# Substitutions in a minibinder against a bacterial universal stress protein

The target is a bacterial universal stress protein.

Target sequence: MVTIKTILVPTDFSEFSKVALPYAVDIAKKYGAKITLFHVFDEELLSPIFFEAGGKAEQYFQRLKADFDSAVEQFLEDIDTEDVEIETHLANGKPFVEILRFIKSNGMDLVVMGTHGRSGLAHALMGSVTEKVVRKALCPVLVVRHPEMEFELV

Starting binder sequence: MSEEEKKYQVIVELNPDEFEKAFELLNELRKRGIFAFIEIDADSGKPVVISGDPNMSPEEIKEIIESILKEDEDIEYYIEVEAEKEEN

Predicted starting complex, target first:
């Protein structure tokens, strides 16, 4: 018998990550699982911003948390989550490291992630964060491949 | 020329209403220590179990998968071996 109590949904709030959420919600409804929406601020991308902001680190992190809360609100706006418990978690560090750490520390049962698709059947090409999570996670990983979406020229 | 690192994946495609069976297959593979995950194409909704192991041939993995799936004679699936593409 398959039991799923906890589902981790890492997101960067892109359309690629958004396609995974309806599948996570459907699974959560089916199994009575709780969803954790998980976002990681990458410290390496933020270092120049710290120096140029000129402000105190605490004020900057409060701004990040407010932006995160707003992004979550928009991300969920058009998704039917009525019977699903959803919590949010914001971490700071390298995305794949923090995702893997959270899975291990909290004993997550399933990770549901998005990636952009390739033409044809089942291709395992994916972004570096998704690939590292798929290869190293201590729990099963479900990858939802986004329909081909026009970016500039792929 | 040295060409010693070839990577293969064993790919099992199931019907959209067979997600639970895809998840069961995934769990059975992981119990055996075989790397596996599920990919869903958002257009078709078909779950695809992708698996591989650096210490097993693709034929060995395919035989394991077929033995697991044959226990449920009602299941319909497509299975193939695919060379893993290199990223540029």
């Amino acid at each position: 018998m398959v039991t799923i109590k906890t589902i981790l949904v890492p997101t960067d709030f892109s359309e690629f990550s958004k396609v995974a959420l309806p599948y996570a919600v459907d699974i959560a409804k089916k199994y009575g699982a709780k969803i954790t929406l998980f976002h990681v601020f990458d410290e390496e991308l933020l270092s120049p911003i710290f120096f140029e902001a000129g402000g105190k680190a605490e004020q900057y992190f409060q701004r990040l948390k407010a932006d995160f809360d707003s992004a979550v609100e928009q991300f969920l706006e058009d998704i039917d989550t009525e019977d699903v418990e959803i919590e949010t978690h914001l971490a700071n560090g390298k995305p794949f490291v923090e995702i893997l750490r959270f899975i291990k520390s909290n004993g997550m049962d399933l990770v549901v992630m998005g990636t952009h698709g390739r033409s044809g059947l089942a291709h395992a090409l994916m972004g570096s964060v998704t690939e590292k999570v798929v290869r190293k996670a201590l729990c099963p990983v479900l990858v939802v491949r986004h329909p081909e979406m026009e970016f500039e020229l792929v | 020329m040295s060409e010693e690192e070839k990577k293969y994946q064993v790919i099992v495609e199931l019907n959209p209403d067979e997600f639970e069976k895809a998840f069961e297959l995934l769990n059975e593979l992981r119990k055996r220590g075989i790397f596996a995950f599920i990919e869903i194409d958002a257009d078709s909704g078909k779950p695809v179990v992708i698996s591989g192991d650096p210490n097993m041939s693709p034929e060995e993995i395919k035989e394991i998968i077929e033995s697991i799936l044959k226990e449920d004679e009602d299941i319909e699936y497509y299975i193939e071996v695919e060379a893993e593409k290199e990223e540029n």

All structures and outcomes here were computed, so statements about binding describe predicted interface quality and have not been tested by experiment.

## 1. Binder positions 42 and 43

Leucine in place of Ala42, with lysine in place of Asp43, was predicted to improve binding. In this binder loop, Ala42 had touched the target's Pro147 and made a backbone hydrogen bond to its Arg145. Leucine lacked that bond in this model but reached the target's Val19 and Val144 as well as Pro147. Lys43 only grazed Pro147, and the binder's Phe19 lost contact with the target's Ile27. Better coverage of a hydrophobic patch is a plausible explanation, although neither substitution was tested alone. This variant became the running best.

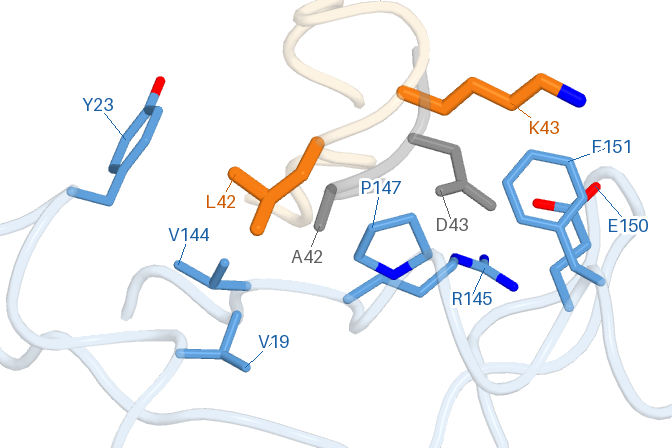
Leucine in place of Ala42 and lysine in place of Asp43 near the target's Val19, Val144 and Pro147, with old side chains gray, new ones orange and target residues blue. Each close-up shows one of several predicted models, with close polar atoms joined by dashes; the text goes by what most predictions agree on, which may be fewer bonds.

## 2. Binder positions 7 and 50

Alanine in place of Lys7 and serine in place of Ile50 were together predicted to impair binding severely. The variant could not be placed reliably on the target. Lys7, in a loop, had only brushed the target's Arg135, and Ile50, in the third strand, had no lasting target contact. Lost contacts explain little here, though a small polar residue at 50 may have weakened the binder's own fold.

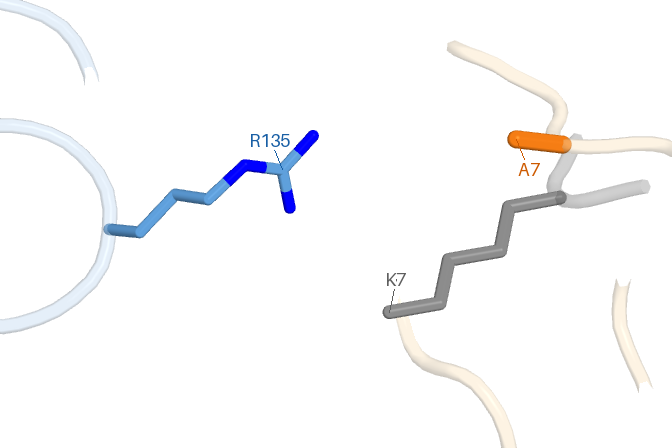
Alanine in place of Lys7 near the target's Arg135, with the variant overlaid on the earlier design's pose.

## 3. Binder positions 26 and 30

Phenylalanine in place of Leu26, with tryptophan in place of Arg30, was expected to reduce affinity sharply. Both original residues lay in the first helix against the target's Pro140, and Arg30 also hydrogen-bonded to the target backbone at Ala137, Leu138 and Cys139. No dependable bound arrangement emerged. Two large rings a helical turn apart may have crowded this loop, but the pair could not show whether either was tolerable alone.

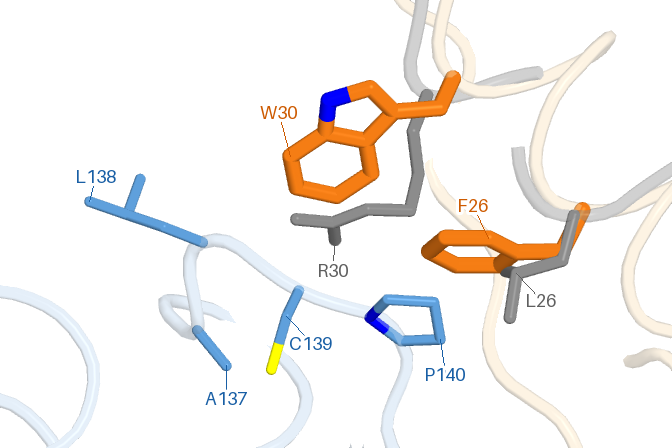
Phenylalanine in place of Leu26 and tryptophan in place of Arg30 beside the target's Ala137 to Pro140.

## 4. Binder positions 30 and 42

The variant with glutamate in place of Arg30 and phenylalanine in place of Leu42 was predicted to bind far more weakly. Its position on the target was uncertain. Glutamate cannot donate hydrogen bonds as arginine did, and its negative charge would suit backbone carbonyls poorly. A rigid ring might also fit badly where leucine had met the target's Val19, Val144 and Pro147. Either could have been responsible.

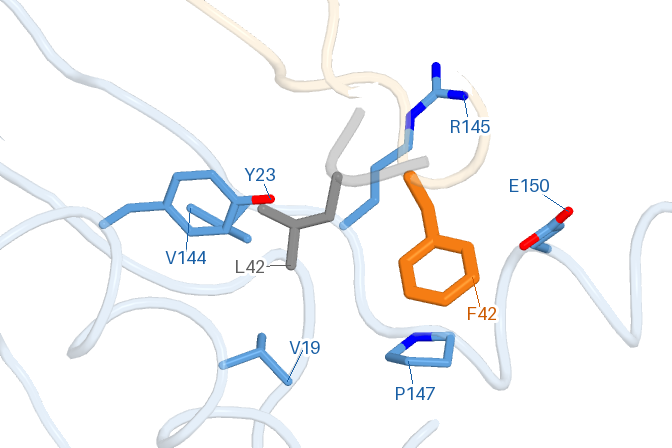
Phenylalanine in place of Leu42 among the target's Val19, Tyr23, Val144 and Pro147.

## 5. Binder position 77

Phenylalanine in place of Tyr77 was predicted to be harmless, with no clear gain. Neither residue made a persistent target contact from this loop, so the hydroxyl apparently mattered little. The running best kept its tyrosine.

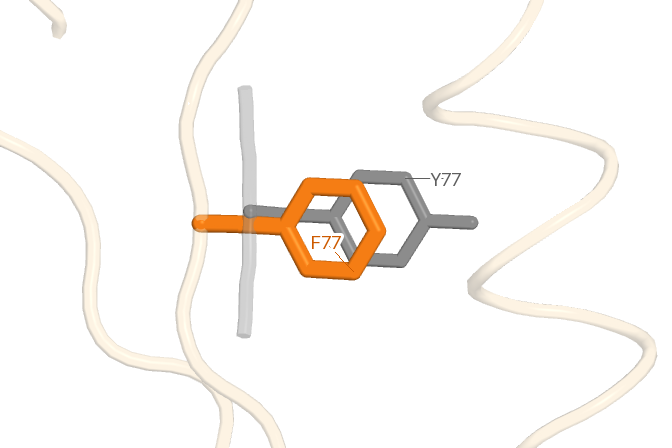
Phenylalanine in place of Tyr77, with no target residue close enough to show.

## 6. Binder position 13

Leucine in place of Glu13 was predicted to be very harmful. This first-strand position had no stable contact with the target before or after. Elsewhere, the binder's Ile40 lost its backbone hydrogen bond to the target's Arg145, and the binder's Asp41 stopped touching the same arginine. That suggests an indirect disturbance of the second strand, by a route the contacts did not reveal.

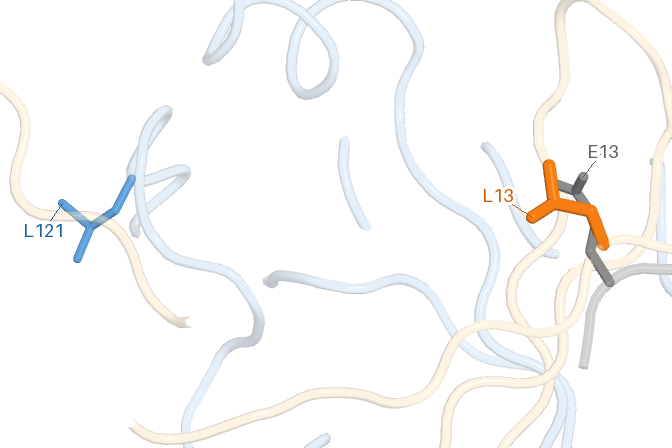
Leucine in place of Glu13, shown with the target's Leu121.

## 7. Binder positions 27 and 43

Phenylalanine in place of Asn27, with arginine in place of Lys43, was expected to enhance affinity. Asn27, in the first helix, had hardly reached the target's Pro140, whereas phenylalanine lay against Val2, Ile4 and Pro140. Arg43 also met the target's Pro147 more fully than lysine had.

The helix contacts rearranged too. The binder's Phe19 and Phe23 picked up the target's Ile27, while its Phe23 gave up the target's Val2 and Pro140. The binder's Glu20 moved from the target's Val2 to its Lys30. An aromatic ring plausibly suits this nonpolar patch better than an amide, but the credit belongs to the pair. Both substitutions were carried forward.

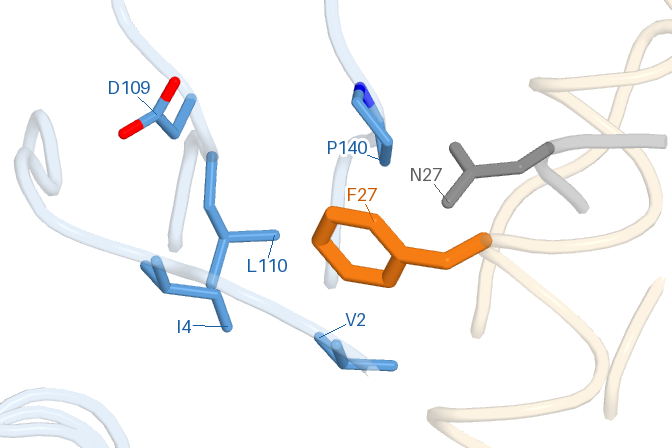
Phenylalanine in place of Asn27 near the target's Val2, Ile4, Leu110 and Pro140.

## 8. Binder positions 30 and 40

A large loss of affinity was predicted for methionine in place of Arg30 combined with aspartate in place of Ile40. The complex could not be modelled with confidence. Ile40, in the second strand, had rested on the target's Tyr23 and Leu142 while its backbone paired with Val143 and Arg145. Aspartate would put a charge on that hydrophobic surface and is a poor strand former. Methionine also gave up arginine's hydrogen bonding, so the cause remained ambiguous.

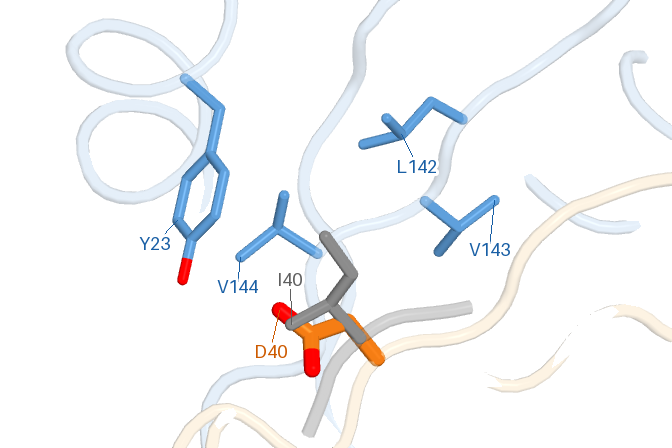
Aspartate in place of Ile40 near the target's Tyr23, Leu142 and Val143, with the variant overlaid on the earlier design's pose.

## 9. Binder positions 41 and 42

Glutamine in place of Asp41 and methionine in place of Leu42 left predicted binding essentially unchanged. Asp41 had only skimmed the target's Arg145, while glutamine touched both Arg145 and Glu150. Methionine kept leucine's contacts in the running best, with the target's Val19, Tyr23, Val144 and Pro147, along with the backbone bond to Arg145. The binder's Phe37 and Glu39 gained contacts too, yet no advantage followed. Methionine seemed a workable stand-in, but neither substitution was kept.

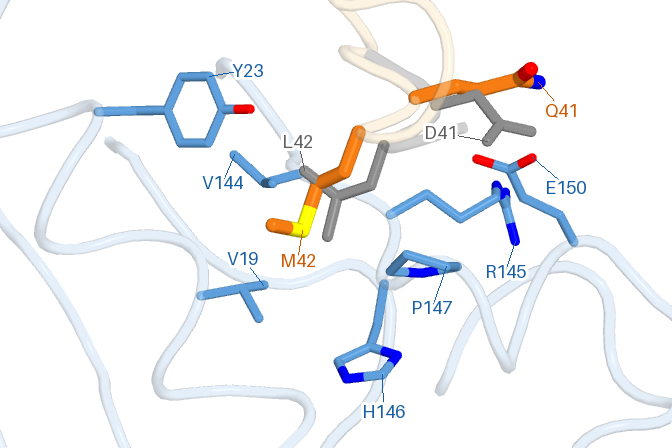
Glutamine in place of Asp41 and methionine in place of Leu42 near the target's Val19, Tyr23, Arg145 and Glu150.

## 10. Binder positions 30 and 43

Methionine in place of Arg30, this time with aspartate in place of Arg43, was predicted to impair binding greatly. Met30 still touched the target's Pro140 but lost the hydrogen bonds to its Ala137 and Cys139. Asp43 stayed against the target's Pro147, and the binder's Phe23 lost the target's Leu142. Methionine may have offered too little in return for those bonds, though the charge reversal at 43 could also have contributed.

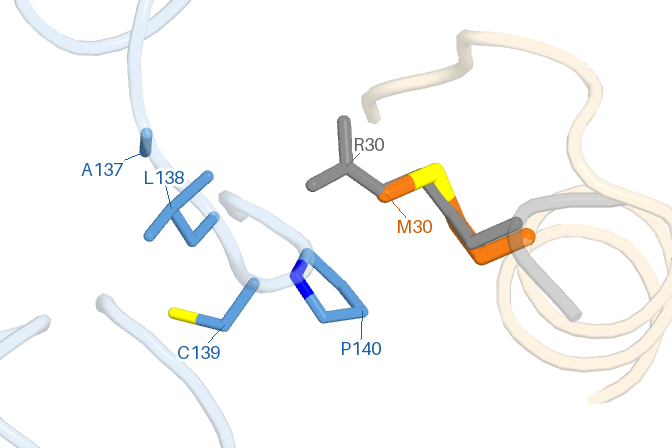
Methionine in place of Arg30 beside the target's Ala137 to Pro140.

## 11. Binder positions 20 and 23

Aspartate in place of Glu20, with lysine in place of Phe23, was predicted to be highly damaging to binding. No trustworthy pose was found. From the first helix, Glu20 had formed a salt bridge with the target's Lys30, and Phe23 had nestled among the target's Ile4, Ile27, Tyr31, Leu110 and Leu142. Burying a lysine there would probably be costly, and the shorter aspartate might not reach its partner.

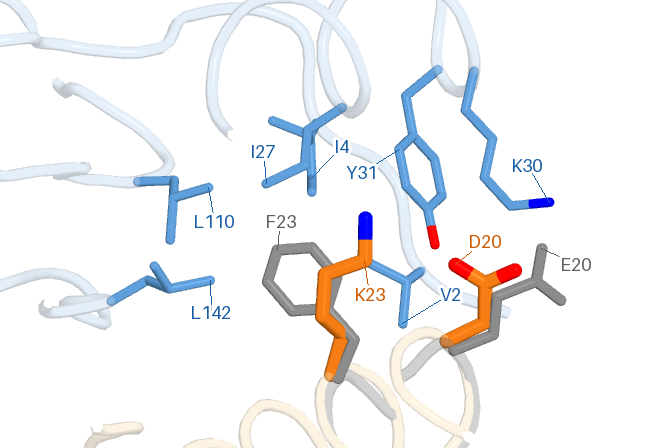
Aspartate in place of Glu20 and lysine in place of Phe23 near the target's Ile27, Lys30, Tyr31 and Leu110, with the variant overlaid on the earlier design's pose.

## 12. Binder positions 30 and 39

With glutamine in place of Arg30 and arginine in place of Glu39, affinity was expected to fall steeply. Again the binder had no convincing placement. Glu39, in the second strand, had made a salt bridge with the target's Arg145, so arginine would bring like charges together. Glutamine may also have been too short to keep Arg30's bonds to the target backbone. The two effects were not separated.

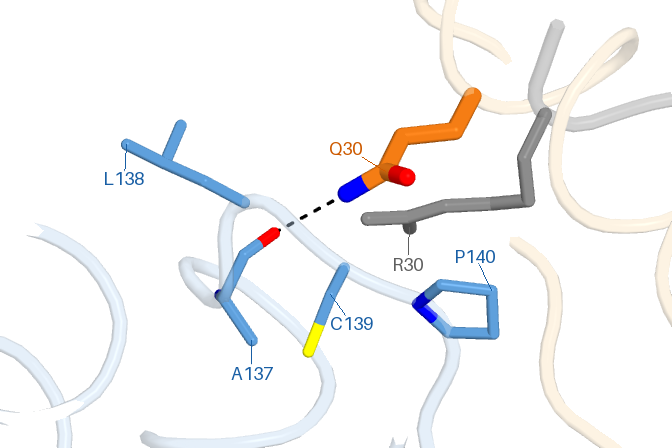
Glutamine in place of Arg30 beside the target's Ala137 to Pro140.

## 13. Binder position 82

Lysine in place of Glu82 was predicted to be harmful. Neither residue held a consistent target contact from the fourth strand. The binder's Phe37 and Glu39 actually gained contact with the target's Val143, and Phe37 with its Met126, so the contacts did not explain the decline.

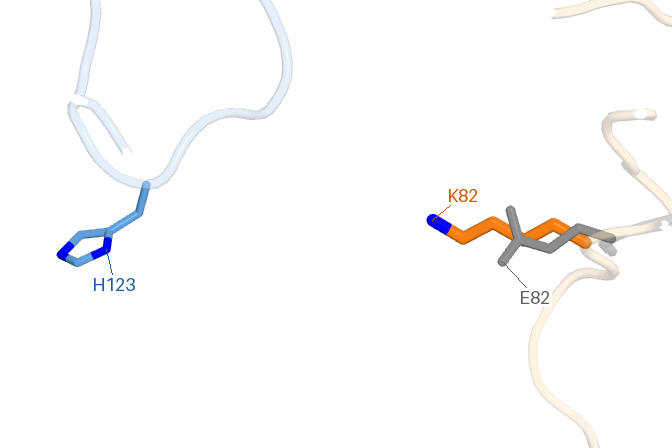
Lysine in place of Glu82, shown with the target's His123.

## 14. Binder position 38

Phenylalanine in place of Ile38 was expected to reduce affinity substantially. Like isoleucine, it made backbone hydrogen bonds from the second strand to the target's Val141 and Val143 and touched Leu142. However, the binder's Phe19 lost its own contact with the target's Leu142. The larger ring may have crowded the space where the binder's helix and strand meet the target.

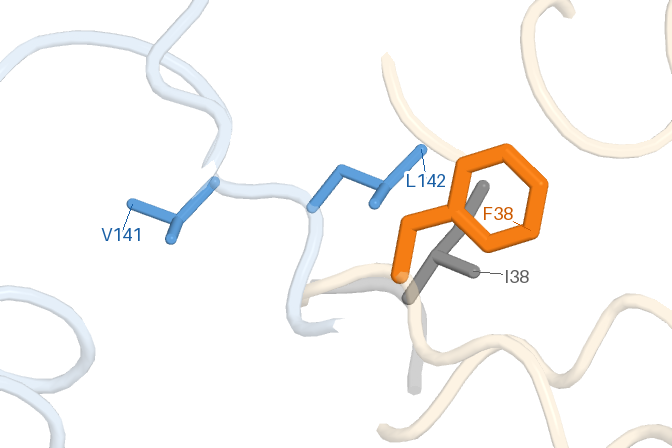
Phenylalanine in place of Ile38 next to the target's Val141 and Leu142.

## 15. Binder positions 6 and 24

Histidine in place of Lys6 and tryptophan in place of Glu24 were jointly predicted to impair binding badly. Position 6, in a loop, made no regular target contact either way, and tryptophan in the first helix only brushed the target's Val2, as glutamate had. The binder's Phe23 lost the target's Tyr31, while its Phe19 and Phe37 gained other contacts. These shifts gave no clear reason for so large a drop.

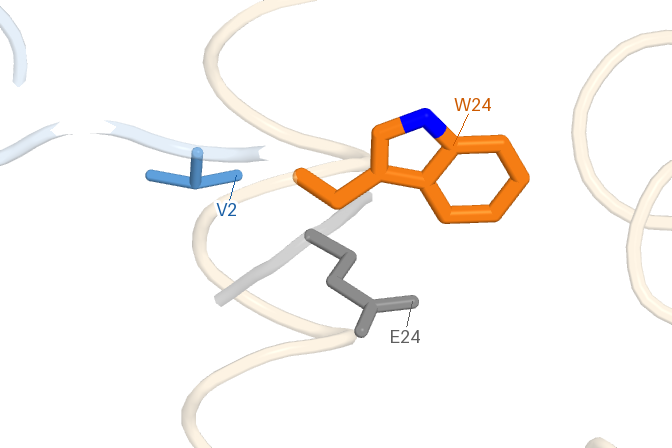
Tryptophan in place of Glu24 near the target's Val2.

## 16. Binder position 30

Tryptophan in place of Arg30, on its own, was predicted to be helpful. Arginine's hydrogen bonds to the target's Ala137 and Cys139 disappeared, but the indole lay across Leu138, Cys139 and Pro140. Broad nonpolar contact apparently more than repaid the lost bonds. This casts suspicion on Phe26 in variant 3, although that variant also lacked Phe27 and Arg43. Trp30 joined the running best.

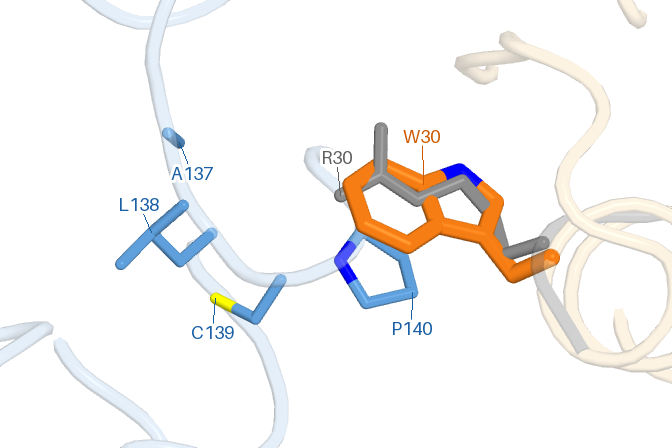
Tryptophan in place of Arg30 beside the target's Ala137 to Pro140.

## 17. Binder positions 44 and 51

Arginine in place of Ser44, with valine in place of Ser51, was predicted to impair binding. Neither the loop position 44 nor the third-strand position 51 engaged the target steadily, before or after. The binder's Glu39 gained contact with the target's Val143, and its Arg43 with the target's Glu150, which left the decline unexplained.

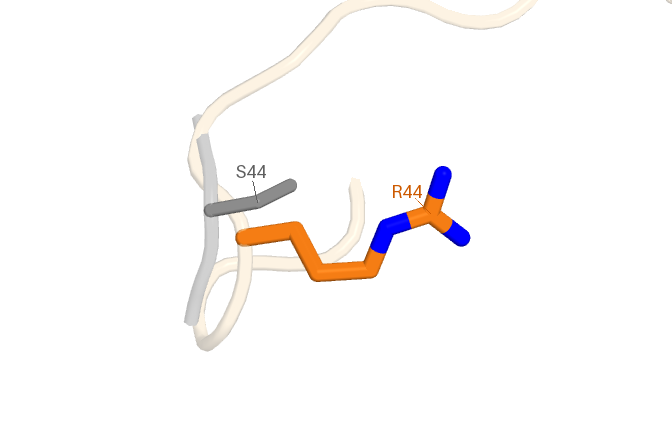
Arginine in place of Ser44, with no target residue near enough to draw.

## The final design

Variant 16 was the best overall, carrying Phe27, Trp30, Leu42 and Arg43. It was predicted to bind far better than the starting design, with a confidently modelled interface.

Final binder sequence: MSEEEKKYQVIVELNPDEFEKAFELLFELWKRGIFAFIEIDLRSGKPVVISGDPNMSPEEIKEIIESILKEDEDIEYYIEVEAEKEEN

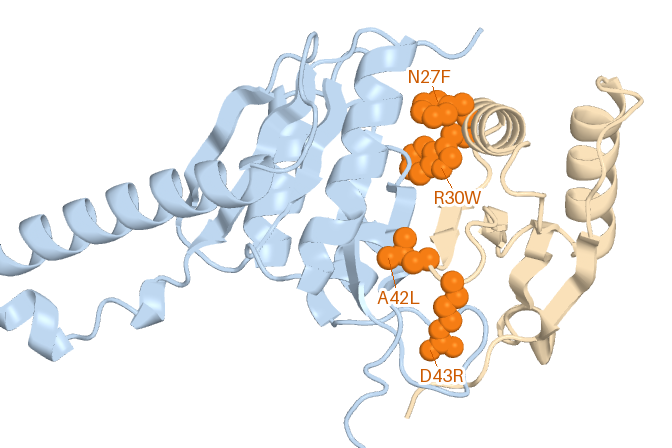
The whole final complex, with the target pale blue, the binder pale orange and side chains that differ from the start as orange spheres.

## What this target wants from a binder

The predictions favored a binder strand paired with the target backbone at Val141, Val143 and Arg145. Isoleucines at binder positions 38 and 40 covered the target's Leu142, Phe35 and Phe37 met its Val134, and Glu39 complemented its Arg145. Just beyond, leucine or methionine at 42 suited the target's Val19, Tyr23 and Val144, with the binder's Arg43 against the target's Pro147.

On the binder's helix, the predictions favored Phe19, Phe23, Leu26 and Phe27 over the hydrophobic surface formed by the target's Val2, Ile4, Ile27, Pro140 and Leu142. The binder's Glu20 paired with the target's Lys30. At binder position 30, tryptophan against the target's Leu138 to Pro140 was preferred to arginine.

The predictions argued most directly against phenylalanine at binder position 38, leucine at 13 and lysine at 82, the last two despite making no steady target contact. Charges at 23 or 40, a positive residue at 39, phenylalanine at 26 or 42, and methionine, glutamine or glutamate at 30 also looked risky, though each was tested only alongside another substitution.